The target was a thioesterase from Pseudomonadota.

Target sequence: MIEPTSAEFLQQVRVYYEDTDAAGIVFYANYLKFFERARTEWLRALGFNQSELVGRTGRVFVVHSLDMRYRKPARLDDLLTIRSQITRVGRASIHFAQRAERDGELLAEGGIQVCCVDTTNLRPAELPGDVHDKLKSIQG

Starting minibinder sequence: MSVLGLLVAKVYNYEGRPIYIIRYKNDRLFNFYYKDGKVYMISADKRSFIFNNFDEMEEYFKKFFDEKELEVLRKVKPQ

The predicted pose of the binder on its target:
């Protein structure tokens, strides 16, 4: 039996002035935006356009919970690499491990639990079968 | 993947101090922390707030959050 190969997705993000606080470092909550963009672009790279998915399945993905550890600040003009891995695919959930790095140095890391929900009632719903199968095949 | 409503998360800054992140819908972000019994909060548009306690911060958010959302916020109230 061949075990699935772990996969990761890399996306670069330049820190702009709008991302920083008065001290010139990235506002903590803005990392959530960086991580969200990376998750969105990873699904797109896998062939899934979220607006199309909503239209054909009535299902959307939302962040249910997260944890974050901030190690070192990021500053204006830094080029960050957002590294994403899928650590678990459940029936109605996707668990991501995401890191923000600068020149190989870890700045922030987190675990993000995404839940699939039905758009009409916002309750948990099973992942679409094609999404589930694709994500499961690249789970780490 | 978006947030549809309110997310409140306890996280740790680079010195190990707990901070709390609030994301309301897609575009309203805040951080806050506790120090000496007070709440220090900063919004993404860089406004700063000091509340004497959690209850004062909750009063600020009552203008925006419904009761279910306030219950989520209350999960991070100090014991």
């Amino acid at each position: 039996m061949i075990e699935p190969t772990s996969a990761e997705f890399l996306q670069q993000v330049r820190v702009y002035y709008e991302d920083t606080d008065a001290a010139g470092i990235v506002f903590y909550a803005n990392y959530l935006k960086f991580f969200e963009r990376a998750r969105t672009e990873w699904l797109r790279a896998l062939g899934f356009n979220q607006s199309e998915l909503v239209g054909r399945t009535g299902r959307v993905f939302v962040v249910h919970s997260l944890d974050m550890r901030y190690r070192k600040p990021a500053r204006l003009d830094d080029l960050l690499t957002i590294r994403s891995q899928i650590t678990r695919v459940g029936r109605a959930s996707i668990h991501f491990a995401q890191r923000a790095e600068r020149d190989g140095e870890l700045l922030a890391e987190g675990g993000i639990q995404v839940c699939c929900v039905d758009t009409t009632n916002l309750r948990p719903a099973e992942l679409p079968g094609d999404v589930h199968d694709k994500l499961k095949s690249i789970q780490g | 993947m978006s947030v549809l409503g309110l997310l409140v998360a306890k996280v740790y800054n680079y010195e190990g101090r707990p901070i709390y992140i609030i994301r309301y819908k897609n575009d309203r972000l805040f951080n806050f922390y506790y120090k000496d019994g007070k709440v220090y909060m900063i919004s993404a548009d860089k406004r700063s707030f000091i509340f004497n306690n959690f209850d004062e911060m909750e009063e600020y958010f009552k203008k925006f959050f419904d009761e279910k959302e306030l219950e989520v916020l209350r999960k991070v109230k100090p014991q």

All structures and binding effects described here were computed, and none was measured in an experiment.

## Variant 1: A9->G

The starting design served as the first reference. Binder A9, in strand 2, rested against target L66 and was replaced by glycine. Computed binding went down sharply, and the binder could not be placed reliably. Losing the methyl group probably removed a small hydrophobic contact and loosened the strand.

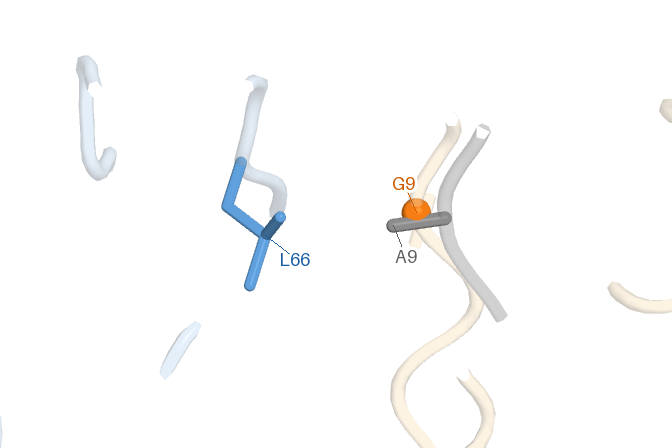
A9->G is shown beside target L66, with the old side chain in gray, the new residue in orange and the target in blue. Only one of the repeated predictions is pictured each time, with dashes for its possible hydrogen bonds; the discussion ignores those that don't recur across predictions.

## Variant 2: I19->V

In strand 3, valine replaced binder I19, which touched target Y28. The predicted effect was negative. No dependable structure resulted, but the shorter side chain may have reached the aromatic ring less well.

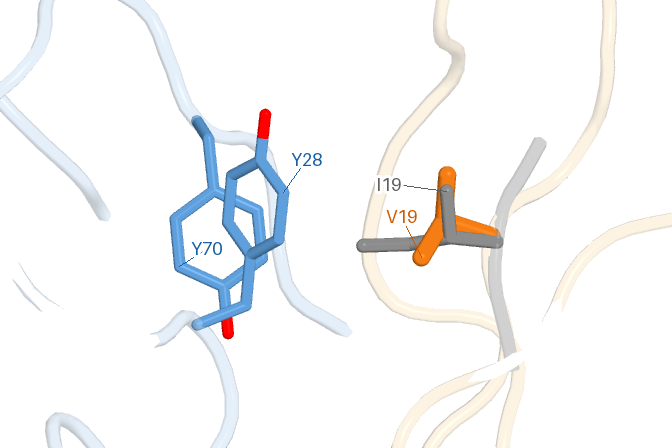
I19->V is overlaid on the reference pose, with target Y28 and Y70.

## Variant 3: R23->K and A44->Y

Binder R23, which formed a salt bridge with target E36, became lysine, while loop residue A44, against target F27, became tyrosine. Computed binding went down and the pose was uncertain. A poorer salt bridge or a crowded loop could have been responsible, but neither substitution was tested alone.

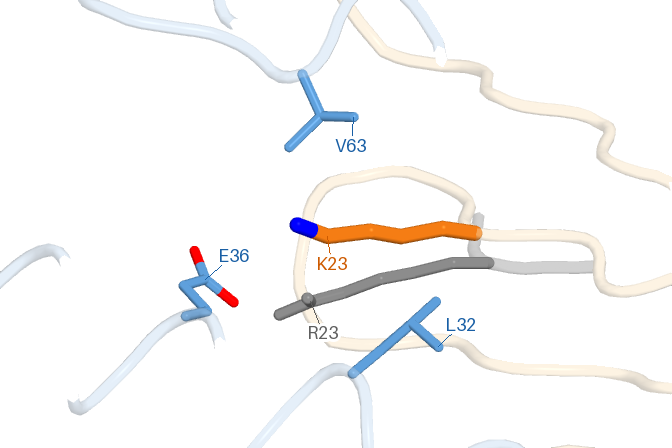
R23->K is shown with target L32, E36 and V63.

## Variant 4: L7->S and A44->S

Serine replaced both binder L7, which lay against target V63 and L66, and binder A44, next to target F27. The predicted effect was strongly negative, with no trustworthy pose. Loss of the leucine's hydrophobic contacts was a plausible cause, although A44->S may have contributed.

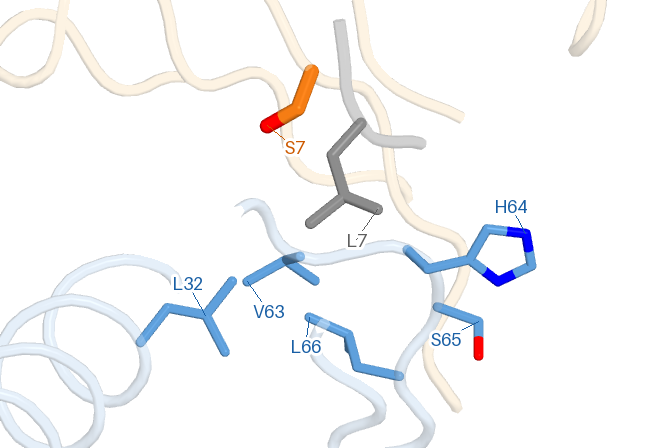
L7->S is shown with target L32 and V63 through L66.

## Variant 5: I21->Y

Binder I21, in strand 3, sat among target A29, L32 and Y70. With tyrosine there, computed binding fell steeply. The complex could not be modelled reliably, but a large ring with a polar tip probably fitted poorly into this mostly nonpolar space.

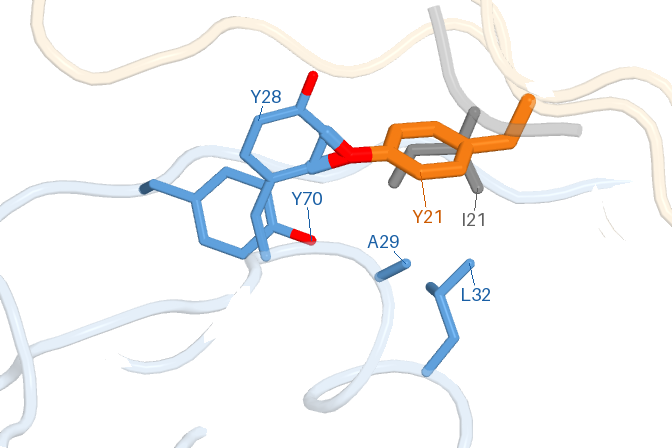
I21->Y appears among target Y28, A29, L32 and Y70.

## Variant 6: V11->M

Methionine replaced binder V11, which projected from strand 2 onto target M68 and Y70. This had a negative predicted effect and left the binder's placement unclear. The longer side chain may have lacked room.

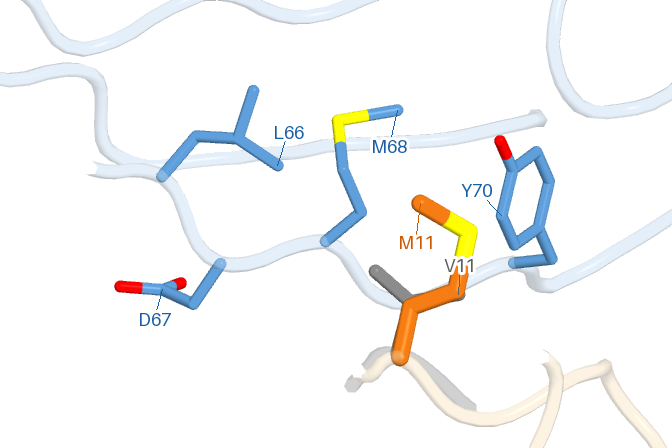
V11->M is shown with target L66, D67, M68 and Y70.

## Variant 7: V11->A

The same binder valine, against target M68 and Y70, was shortened to alanine. Computed binding went up greatly, and this variant became the reference. A11 kept both contacts, and binder I19 now also reached target Y70. A smaller side chain probably let the two surfaces settle together more closely.

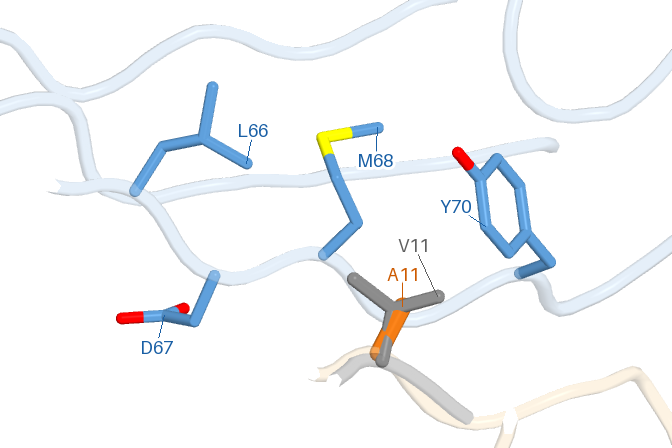
V11->A is shown with target L66, D67, M68 and Y70.

## Variant 8: I42->M

In strand 5, binder I42 touched target F27 and was changed to methionine. The predicted effect was positive, so M42 joined A11 in the reference. Its partner was still target F27, and the contacts alone did not explain the gain. A flexible, unbranched chain may have followed the ring better.

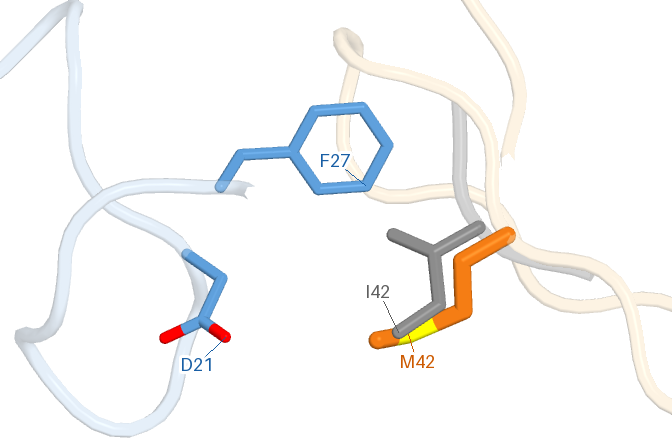
I42->M appears beside target D21 and F27.

## Variant 9: N13->I

Isoleucine replaced binder N13, which met target Y28 at the end of strand 2. Computed binding dropped a long way, and no reliable pose emerged. The site may have been unable to accommodate a nonpolar side chain branching close to the backbone.

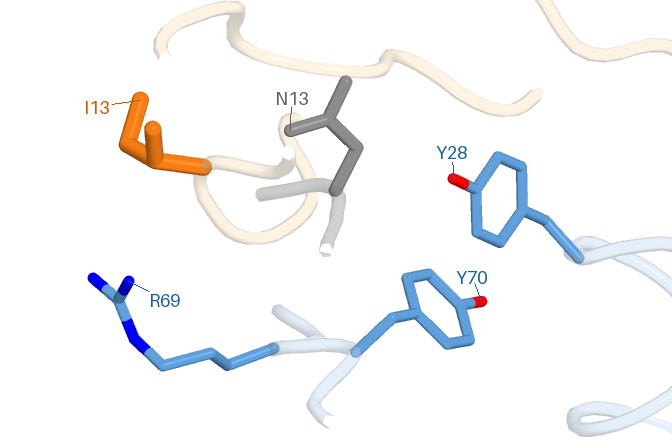
N13->I is overlaid on the reference pose, with target Y28, R69 and Y70.

## Variant 10: N13->D

Binder N13, beside target Y28, was next changed to aspartate. Computed binding was essentially unchanged, and the reference kept asparagine. D13 still touched target Y28, suggesting that size and shape mattered more here than charge.

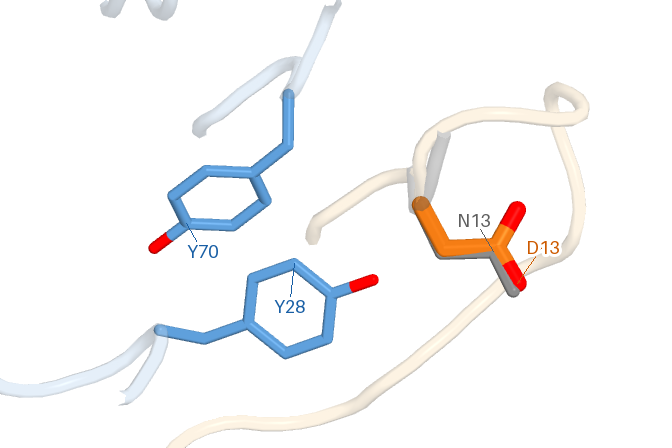
N13->D is shown with target Y28 and Y70.

## Variant 11: L29->Q

Binder L29, in strand 4, leaned on the target's helical residues A29 and K33. Replacing it with glutamine had a negative predicted effect. Q29 retained only target A29, and binder I21 lost target L32, although binder S2 and K10 gained backbone hydrogen bonds to target H64 and M68, respectively. The polar amide probably covered the helix less well than leucine.

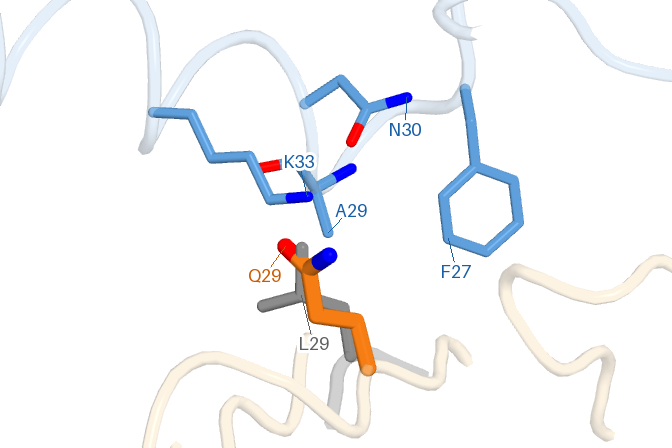
L29->Q appears with target F27, A29, N30 and K33.

## Variant 12: A44->L

Binder A44, against target F27, was enlarged to leucine. Computed binding stayed about level, and the substitution was not carried forward. L44 still met target F27. Elsewhere, gains including a salt bridge from binder D27 to target K33 came with the loss of binder I21's contact with target Y70. The loop apparently had room for leucine but no need of it.

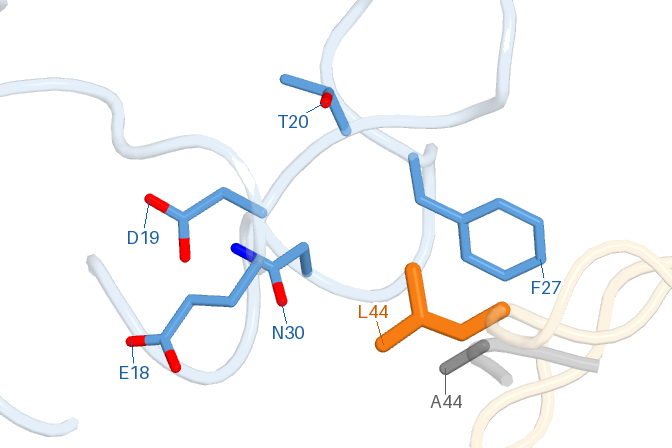
A44->L is shown with target E18, D19, T20, F27 and N30.

## Variant 13: A11->E

Glutamate replaced binder A11, which contacted target M68 and Y70. The predicted effect was strongly negative, and the pose was unresolved. Extra bulk and a partly buried charge were both likely liabilities at this tight site.

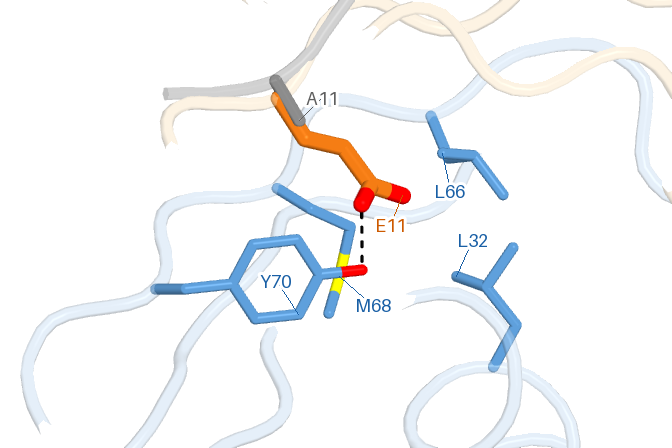
A11->E appears among target L32, L66, M68 and Y70.

## Variant 14: A11->V

Binder A11, facing target M68 and Y70, was returned to valine. Computed binding went down sharply. Valine touched the same residues, but binder I19 lost target Y70. This mirrored variant 7 and supported the inference that bulk at position 11 held neighboring residues away from the target.

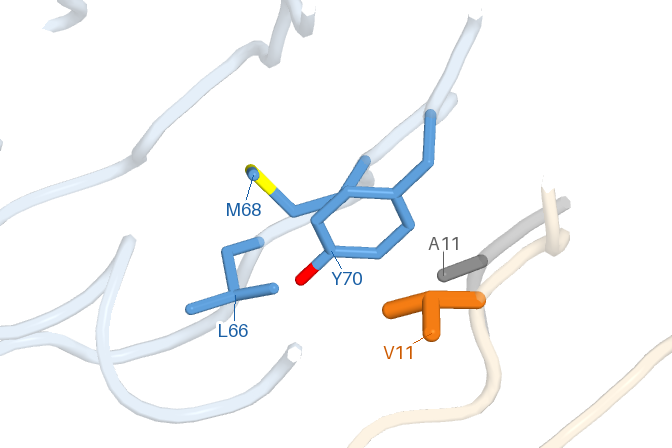
A11->V is shown with target L66, M68 and Y70.

## Variant 15: L7->K and Y12->F

Lysine replaced binder L7, which touched target V63, S65 and L66. Phenylalanine replaced binder Y12, which lay against target R69 and made backbone hydrogen bonds with target M68 and Y70. Together they had a large negative predicted effect.

K7 traded the leucine's contacts for a hydrogen bond to the backbone of target H64, and F12 kept only the bond to target Y70. Binder I21 also lost target L32, and new contacts elsewhere did not compensate. Strand 2 probably sat less snugly, though the two substitutions' shares could not be separated.

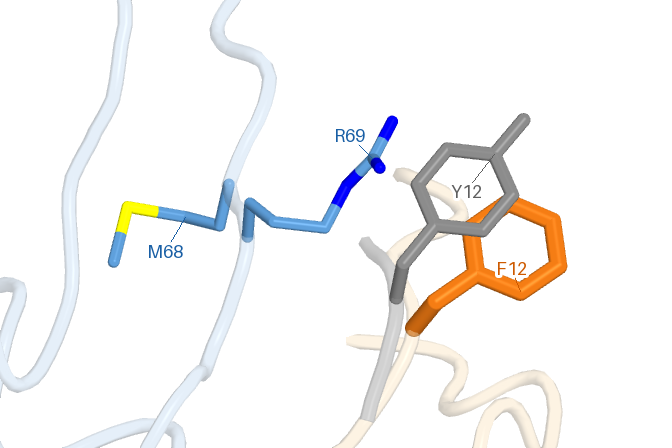
Y12->F appears beside target M68 and R69.

## Variant 16: K10->N and G16->Q

Binder K10, which only grazed target L66, D67 and M68, became asparagine, and binder G16, just within reach of target R69, became glutamine. Computed binding fell heavily, with no credible pose. Such light contacts did not explain the loss; one or both substitutions may have disturbed the binder's own fold.

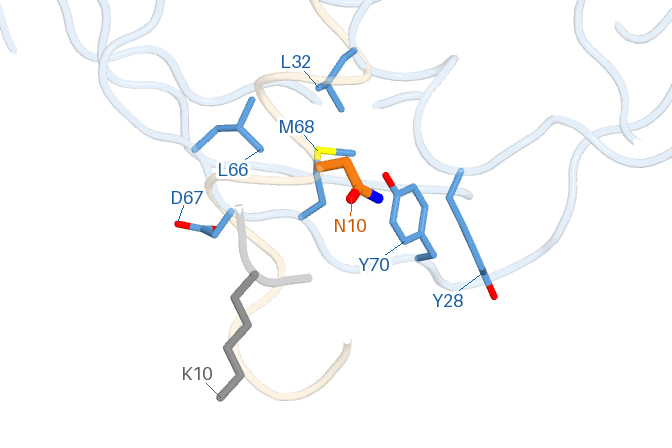
K10->N is overlaid on the reference pose, with target residues including L66, D67 and M68.

## Variant 17: F30->K

Lysine replaced binder F30, a strand 4 residue in marginal contact with target F27 and A29. The predicted effect was roughly neutral, and the reference stood. K30 remained just as peripheral, which probably explained the tolerance.

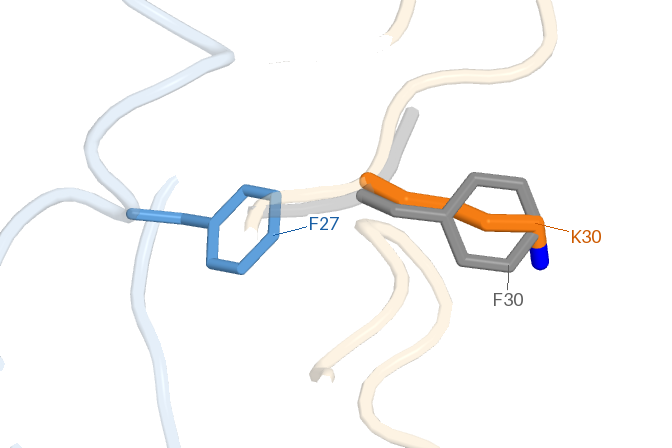
F30->K is shown with target F27.

## Variant 18: N13->D and I21->L

Aspartate replaced binder N13, beside target Y28, and leucine replaced binder I21, among target A29, L32 and Y70. Computed binding went up, and both substitutions entered the reference. Both positions kept their partners, while L21 added target M68 and binder L29 added target N30. Since N13->D alone had been neutral, leucine's different branching was the likelier source of the gain, though a joint effect remained possible.

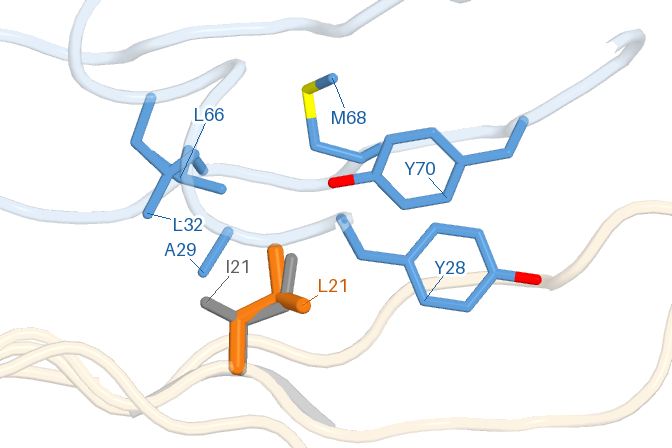
I21->L appears among target Y28, A29, L32, L66, M68 and Y70.

## Variant 19: D13->F

Binder D13, against target Y28, was changed to phenylalanine. The predicted effect was strongly negative. F13 touched target Y28 and Y70, and some contacts formed elsewhere, but binder Y14 lost target I25 and Y28, and binder L7 lost target L66. The large ring probably displaced its neighbors.

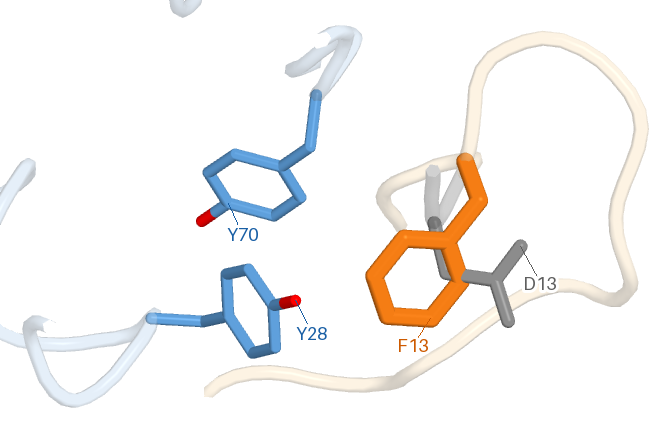
D13->F is shown with target Y28 and Y70.

## The best design and what the predictions favored

Variant 18 ranked highest, carrying V11->A, N13->D, I21->L and I42->M. Its computed binding was far above that of the start, and its interface was modelled with confidence.

Final sequence: MSVLGLLVAKAYDYEGRPIYLIRYKNDRLFNFYYKDGKVYMMSADKRSFIFNNFDEMEEYFKKFFDEKELEVLRKVKPQ

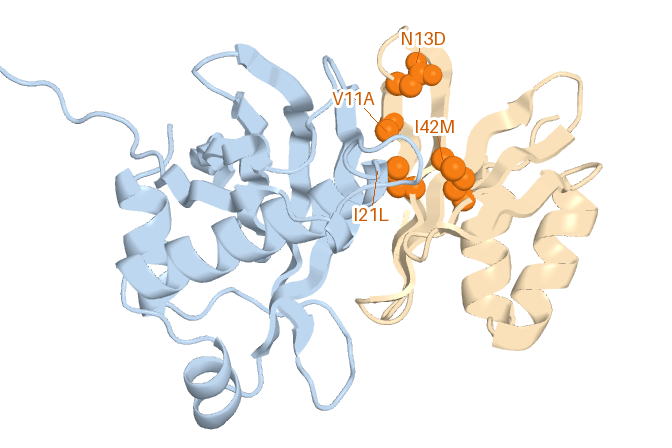
The final complex is shown with the target in pale blue, the binder in pale orange and the side chains that differ from the start as orange spheres.

The predictions favored a binder whose strand 2 paired closely with the target, through backbone hydrogen bonds from Y12 to target M68 and Y70. Along that strand, they preferred alanine to glycine at position 9, alanine to every larger residue tried at 11, and a compact polar residue, asparagine or aspartate, at 13. Leucine at 7 and the salt bridge from R23 to target E36 also looked worth keeping, although both were changed only in paired substitutions.

Beyond that strand, the predictions favored nonpolar binder side chains of the right reach: isoleucine at 19 against target Y28 and Y70, leucine at 21 among target A29, L32, M68 and Y70, leucine at 29 on the target helix, and methionine at 42 against target F27. Binder positions 30 and 44 tolerated lysine and leucine, respectively, without benefit. The changes to avoid were added bulk or charge at 11, large hydrophobic residues at 13, shortening at 19, tyrosine at 21, glutamine at 29, and K10->N combined with G16->Q.